# Building a minibinder against a Geodermatophilus acetyltransferase

The target is a RimJ/RimL family protein N-acetyltransferase from Geodermatophilus.

Target sequence: MLTARDGAVRIRPVGPGDADLYLALRGNPGTMRDLGGPLPPDRIRAGHAREVAETAAGRAQIVVAEVSTPAGWVPAGNVSLVGSPPAAAEIEWLVLPQHRGRGVARTAVRLLLGLPGAAERWGRVEALPSVGNTASNRLCASLGFTDRGEVDVDFAGRSFRCRRWELDLRAQVPQ

Starting 70-residue binder: MFLKEYSKASKLLKKLKNSEEVAKALRKADITDERALWAYADVIDDLKDLSEEEKKKAKEVLKKVFEESQ

Computed backbone of the complex, before any changes:
Amino acid sequence: MLTARDGAVRIRPVGPGDADLYLALRGNPGTMRDLGGPLPPDRIRAGHAREVAETAAGRAQIVVAEVSTPAGWVPAGNVSLVGSPPAAAEIEWLVLPQHRGRGVARTAVRLLLGLPGAAERWGRVEALPSVGNTASNRLCASLGFTDRGEVDVDFAGRSFRCRRWELDLRAQVPQ
Amino acid sequence: MFLKEYSKASKLLKKLKNSEEVAKALRKADITDERALWAYADVIDDLKDLSEEEKKKAKEVLKKVFEESQ
């Protein structure tokens, strides 16, 4: 799996060593506010193991976004791209609270979708942020996704009003 | 996290009251790949009307349905 960098942000494949990042992201109420609240640790660990396995099998492309600091590169979030044609691939991202507001998610998503072969591999990509998640909706607009209206999505035992954003990688290159 | 697969499974299962109803629904569902398998397992774990024993039974049926589809 390839890596990529743009300035102070880089992406690398998720690995077995990333369980603590997953716990920090998915166990945090603020990070999970629009996804039904924090998940229990055992479920987070199981999800991490599944995502490492799915990436190794080629059914997903899941990366860690890292940021540059004076002490070196540190994990800041993750971006997950899963699925296969003819169904649209699904893209999701989470960033640690201390790294928000600095374009980390936007840069990491752009880098992931710009990797060699991404258009052929994934085709059409869909994101489903809740309508109240202003930052994620702005990210989709800024990267050239098309607004396809609202849909109700169930997750973690609850129902959310989400905005469906779509990008056809074969027709456009994300910025 | 597979929101689309989770949401599909949830809409099928969320109002069912016991493991027998869930098992019947699973046998009718099109659960042919691992992403669907994991989404259905997560939804079963989130069902409020099932006991832990009932969730275990439902997940055993889920595994059998998936294996038989292979």

The target site combines acidic strand residues (E90, E92, E126, D154), nonpolar ones (V82, F155) and charged helical ones (R43, R50, E54). The binder meets it with its N-terminal loop and helices 1 and 3. Structures and binding changes alike are computed, not measured in the lab.

Each round mutates the incumbent, the best design so far. Residues belong to the binder unless labelled as the target's.

## The N-terminus and the target's strands

Round 1 changes F to Y at position 2, L to A at 3, S to E at 10 and K to Y at 14, and is predicted to weaken binding greatly. No reliable bound structure emerges. Alanine shortens a side chain that touched target L35 and F155, while target D154 loses a lysine partner and gains an acidic neighbour. Either could hurt, and the starting design stays.

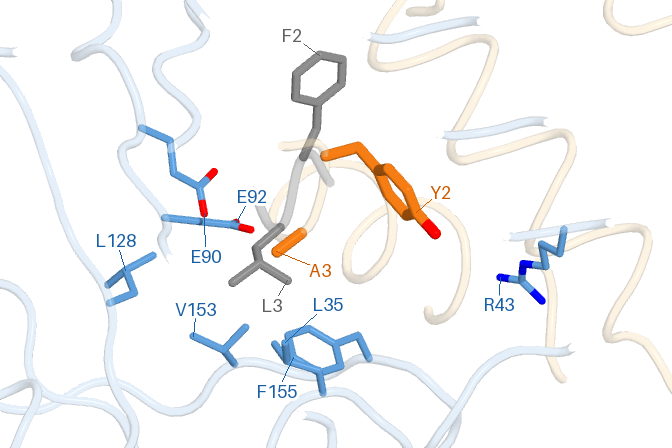
L3A and F2Y near target L35, E90 and F155, with old side chains gray, new ones orange and target residues blue. The close-ups each come from a single predicted structure, whose polar contacts are dashed; the text follows the consensus of the predictions, so the two can differ.

Round 2, L to N at position 3, is predicted to strengthen binding and becomes the incumbent. Leucine's nonpolar contacts and backbone hydrogen bond to target E90 disappear, and asparagine only grazes target E90 and E92. M1 moves from target F155 toward S80, V82 and E90. These contacts do not clearly explain the gain.

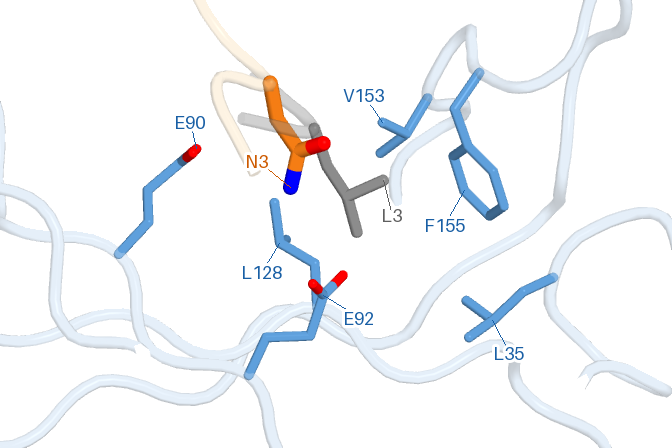
L3N beside target L35, E90, E92 and F155.

Round 3 combines M to F at position 1, K to Q at 4, S to T at 7 and D to P at 46. It is predicted to be very harmful and is dropped. The binder can no longer be placed reliably. Neutral replacements cannot keep K4's salt bridges to target E90 and E126 or D46's to target R43, and proline may distort helix 3.

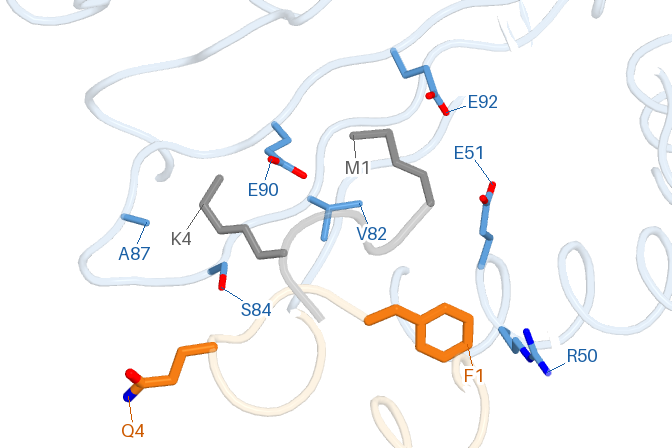
M1F and K4Q, overlaid on the earlier pose, near target E51, V82 and E90.

Round 4 brings N to I at position 3, D to W at 42 and F to Y at 66, together predicted to strengthen binding. I3 rests against target E92 and F155, with a backbone hydrogen bond to E92. In helix 3, W42 trades salt bridges to target R43 and R50 for contact with target L39, R43 and F155. M1 shifts to target R26 and L94, while Y66 makes no lasting contact. Covering nonpolar surface plausibly helps, though the credit cannot be divided. All three carry forward.

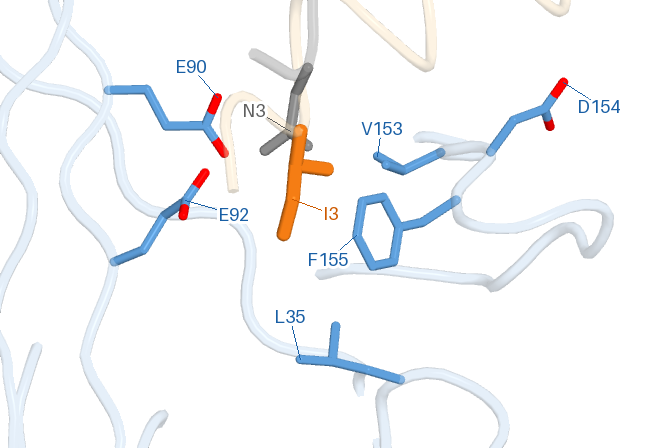
N3I beside target E90, E92 and F155.

## Helix 1 and the target's D154 strand

Round 5 changes I to V at position 3, K to F at 4, S to K at 10 and D to E at 46, and is predicted to weaken binding sharply. The variant has no dependable placement and is discarded. Possible costs include K4's salt bridge to target E126 and S10's hydrogen bond to target D154.

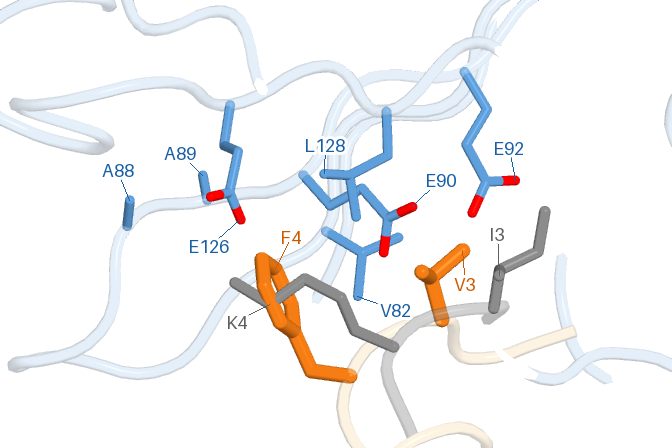
I3V and K4F, overlaid on the earlier pose, near target E90, E92 and E126.

Round 6, Y to E at position 6, is predicted to be very harmful. Tyrosine lay across target D154, F155 and A156 and hydrogen-bonded to the backbone of target G157. Glutamate removes that broad ring and puts negative charge near an aspartate, which probably explains why no convincing complex forms. Y6 stays.

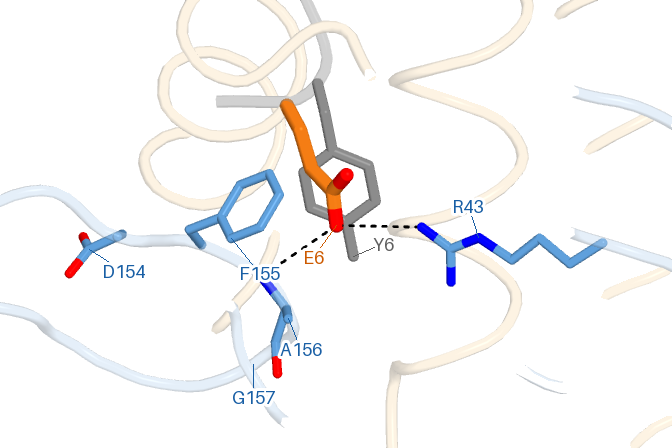
Y6E beside target D154, F155, A156 and G157.

## Helix 3 and the target's charged helix

In round 7, E to D at position 5, S to K at 10, E to V at 34 and D to N at 46 are predicted to weaken binding severely. Valine cannot reproduce E34's salt bridge to target R50, and S10 is replaced again. With the binding mode unresolved, neither can be singled out. The incumbent stands.

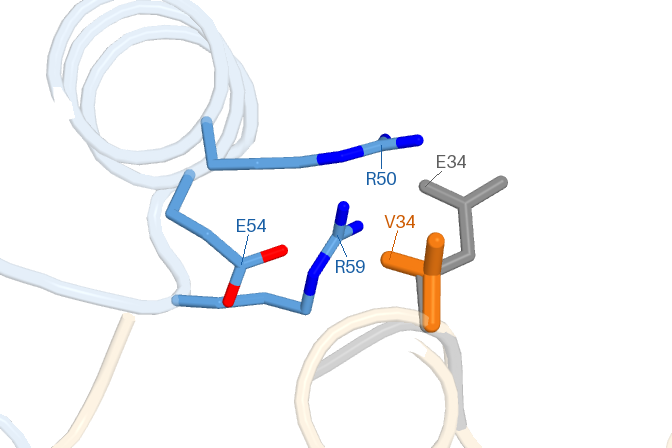
E34V, overlaid on the earlier pose, near target R50, E54 and R59.

Round 8 changes S to H at position 7, S to K at 10, E to Y at 34 and R to N at 35. The set is predicted to be strongly harmful and is rejected, with no credible pose. Both serines had hydrogen-bonded to target D154, where larger side chains may not fit. Helix 3 also gives up the charges pairing E34 with target R50 and R35 with target E54.

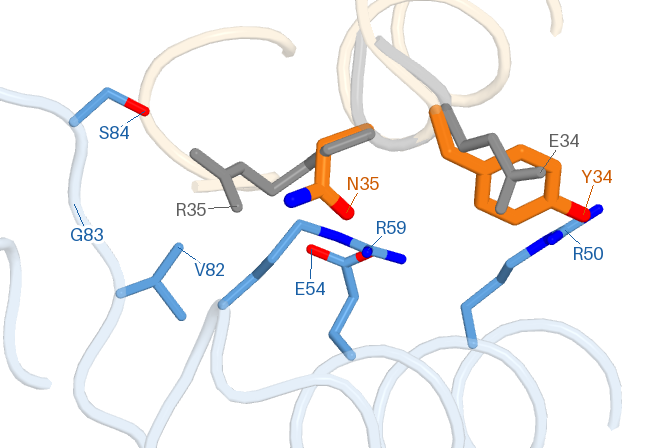
E34Y and R35N, overlaid on the earlier pose, near target R50, E54 and V82.

Round 9 tries F to L at position 2, S to L at 10, K to M at 11 and R to K at 35, and is predicted to weaken binding greatly. Docking becomes uncertain, and nothing is kept. Leucine and methionine lack the polar groups with which S10 bonded to target D154 and K11 to the backbone of target D152, a plausible cost.

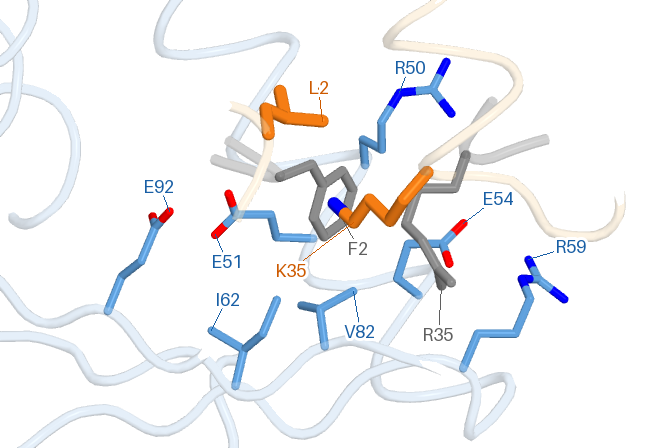
F2L and R35K near target R50, E51, E54 and V82.

Round 10, with S to Y at position 10, R to K at 35 and D to E at 46, is predicted to be very harmful and is set aside. Although two mutations preserve charge, no trustworthy complex results. Tyrosine may crowd target D154, and lysine may not match arginine's reach to target E54, V82 and S84.

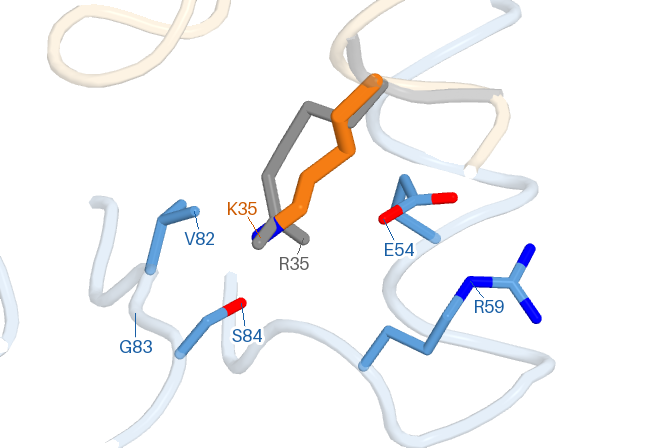
R35K, overlaid on the earlier pose, near target E54, V82 and S84.

## The N-terminal loop and the first helical turn

Round 11 changes F to L at position 2, E to P at 5, D to S at 33 and V to I at 65. It is predicted to be helpful, and all four join the incumbent. Proline removes a negative charge near target E90 and is often tolerated at a helix's start, so reduced repulsion may contribute. L2 only brushes the target, whereas F2 contacted target R50, E51, E54 and V82. W38 now reaches target E54, though E34's salt bridge to target R50 is lost. S33 and I65 make no persistent contact.

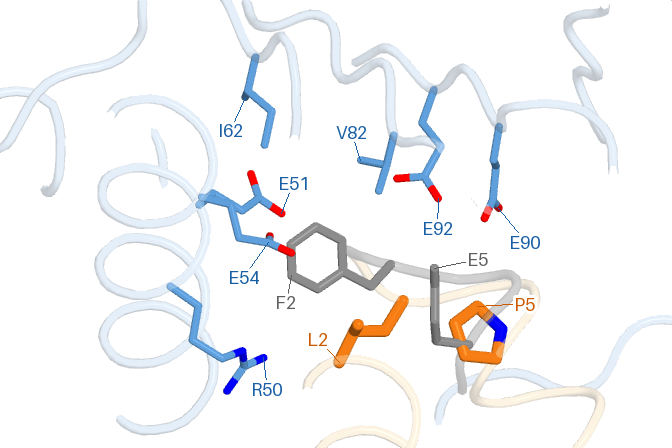
F2L and E5P near target R50, E54, V82 and E90.

Round 12, I to N at position 3, is predicted to weaken binding drastically, so isoleucine stays. Its contacts with target E92 and F155 give way to an undetermined pose. Asparagine beat leucine in round 2, so hydrophobicity alone is no explanation. Isoleucine's branched shape, or the changed surroundings, may be what matters.

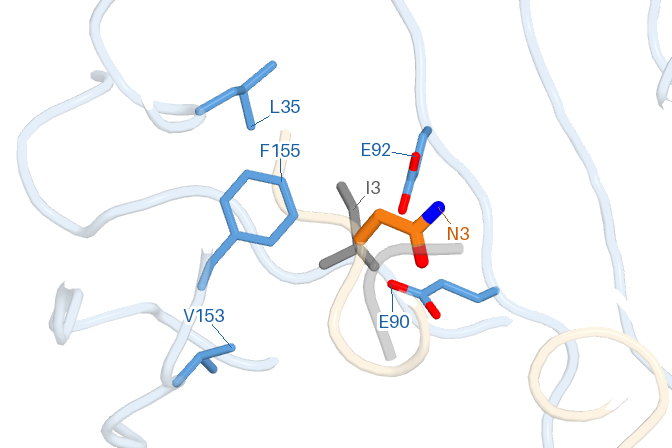
I3N beside target E90, E92 and F155.

Round 13 combines L to Y at position 2, K to I at 4, S to A at 7 and K to E at 14, and is predicted to be highly harmful. No binding mode is established, and the incumbent remains. K4 cedes its salt bridge to target E126, while the charge reversal at 14 likely turns attraction to target D154 into repulsion.

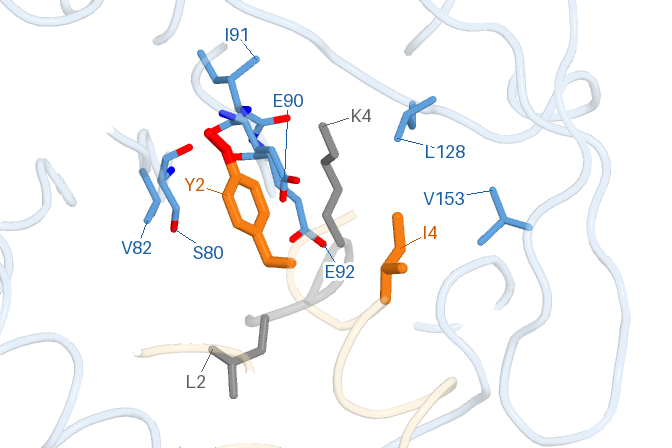
L2Y and K4I near target V82, E90 and L128.

## Around the target's F155

Round 14 changes I to L at position 3, S to N at 10 and W to D at 42. It is predicted to weaken binding greatly and is not kept. The binder shifts, L3 touches target L35, and N10 loses hold of target D154. D42 forms salt bridges with target R43 and R50, but neither it nor L3 covers target F155, which may be the greater loss.

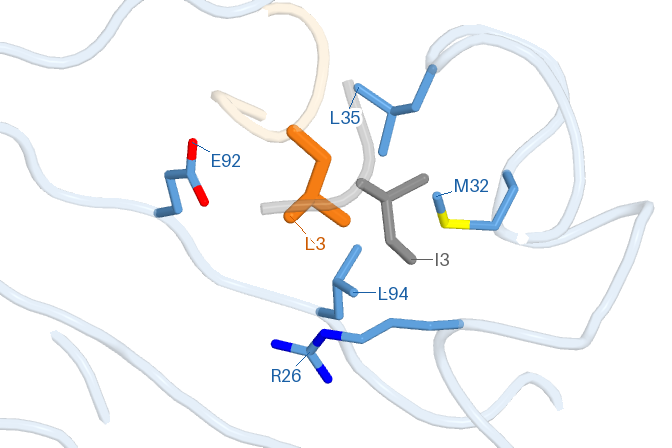
I3L, with the old binder overlaid on the new pose, near target L35 and E92.

Round 15, L to F at position 2, is predicted to be harmful, so leucine stays. The ring gains contact with target E51 and V82, but M1 loses its backbone hydrogen bond to target E92 and W38 leaves target E54. The smaller residue apparently lets other side chains settle better, suggesting that it contributed in round 11.

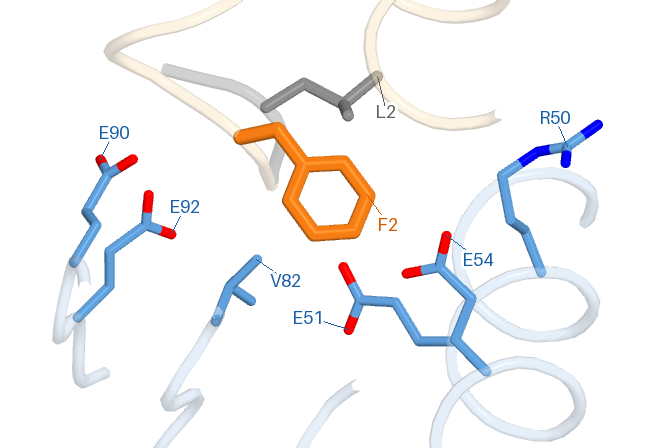
L2F beside target E51, E54, V82 and E92.

Round 16 tries Y to F at position 6, S to M at 7 and D to H at 45, and is predicted to weaken binding severely. It yields no reliable complex and is dropped. F6 lacks the hydroxyl that could bond to target G157, M7 may crowd target V153 and D154, and H45 forfeits a salt bridge to target R43.

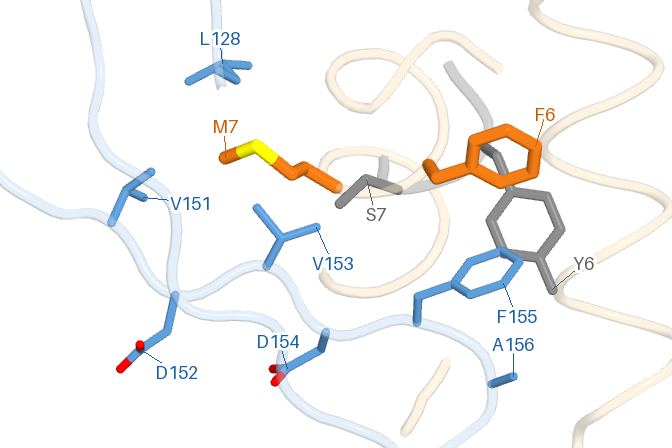
Y6F and S7M near target V153, D154 and F155.

Round 17 changes R to S at position 35, W to D at 42 and E to D at 52. It is predicted to be very harmful and is rejected. S35 loses target E54 and V82, while position 52 remains out of contact. D42 again pairs with target R43 and R50 but leaves target L39 and F155, and D45 loses its own salt bridge. As in round 14, charge pairing seems a poor exchange for tryptophan, though neither round isolates it.

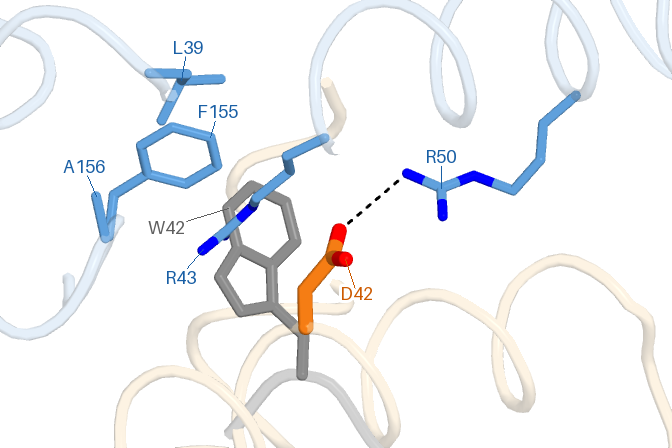
W42D beside target L39, R43, R50 and F155.

## What the target wants from a binder

The best design comes from round 11 and is predicted to bind far better than the start, with a confidently modelled interface.

Final sequence: MLIKPYSKASKLLKKLKNSEEVAKALRKADITSERALWAYAWVIDDLKDLSEEEKKKAKEVLKKIYEESQ

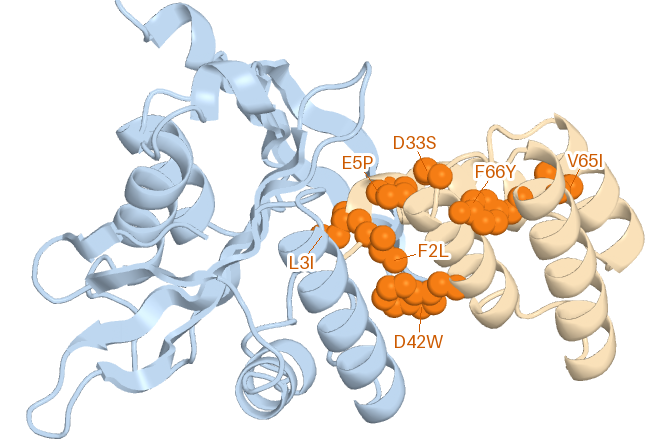
The final complex, with the target pale blue, the binder pale orange and side chains that differ from the start as orange spheres.

The predictions favor surrounding target F155 with nonpolar and aromatic side chains: M1, I3, Y6 and W42. Single mutations support isoleucine over asparagine at 3, tyrosine over glutamate at 6 and, in the final setting, leucine over phenylalanine at 2.

The polar preferences are less certain because they rest on combined mutations and modelled contacts. Along helix 1, the predictions favor small serines at 7 and 10 against target D154, with K4 pairing with target E126, K14 with target D154 and K11 bonding to the backbone of target D152. On helix 3, they favor R35 opposite target E54, W38 against target R50 and E54, and acidic E34 and D45 opposite target R59 and R43.

They argue against negative charge near target D154 or E90, bulky replacements for the two serines, and giving up coverage of target F155 to gain salt bridges.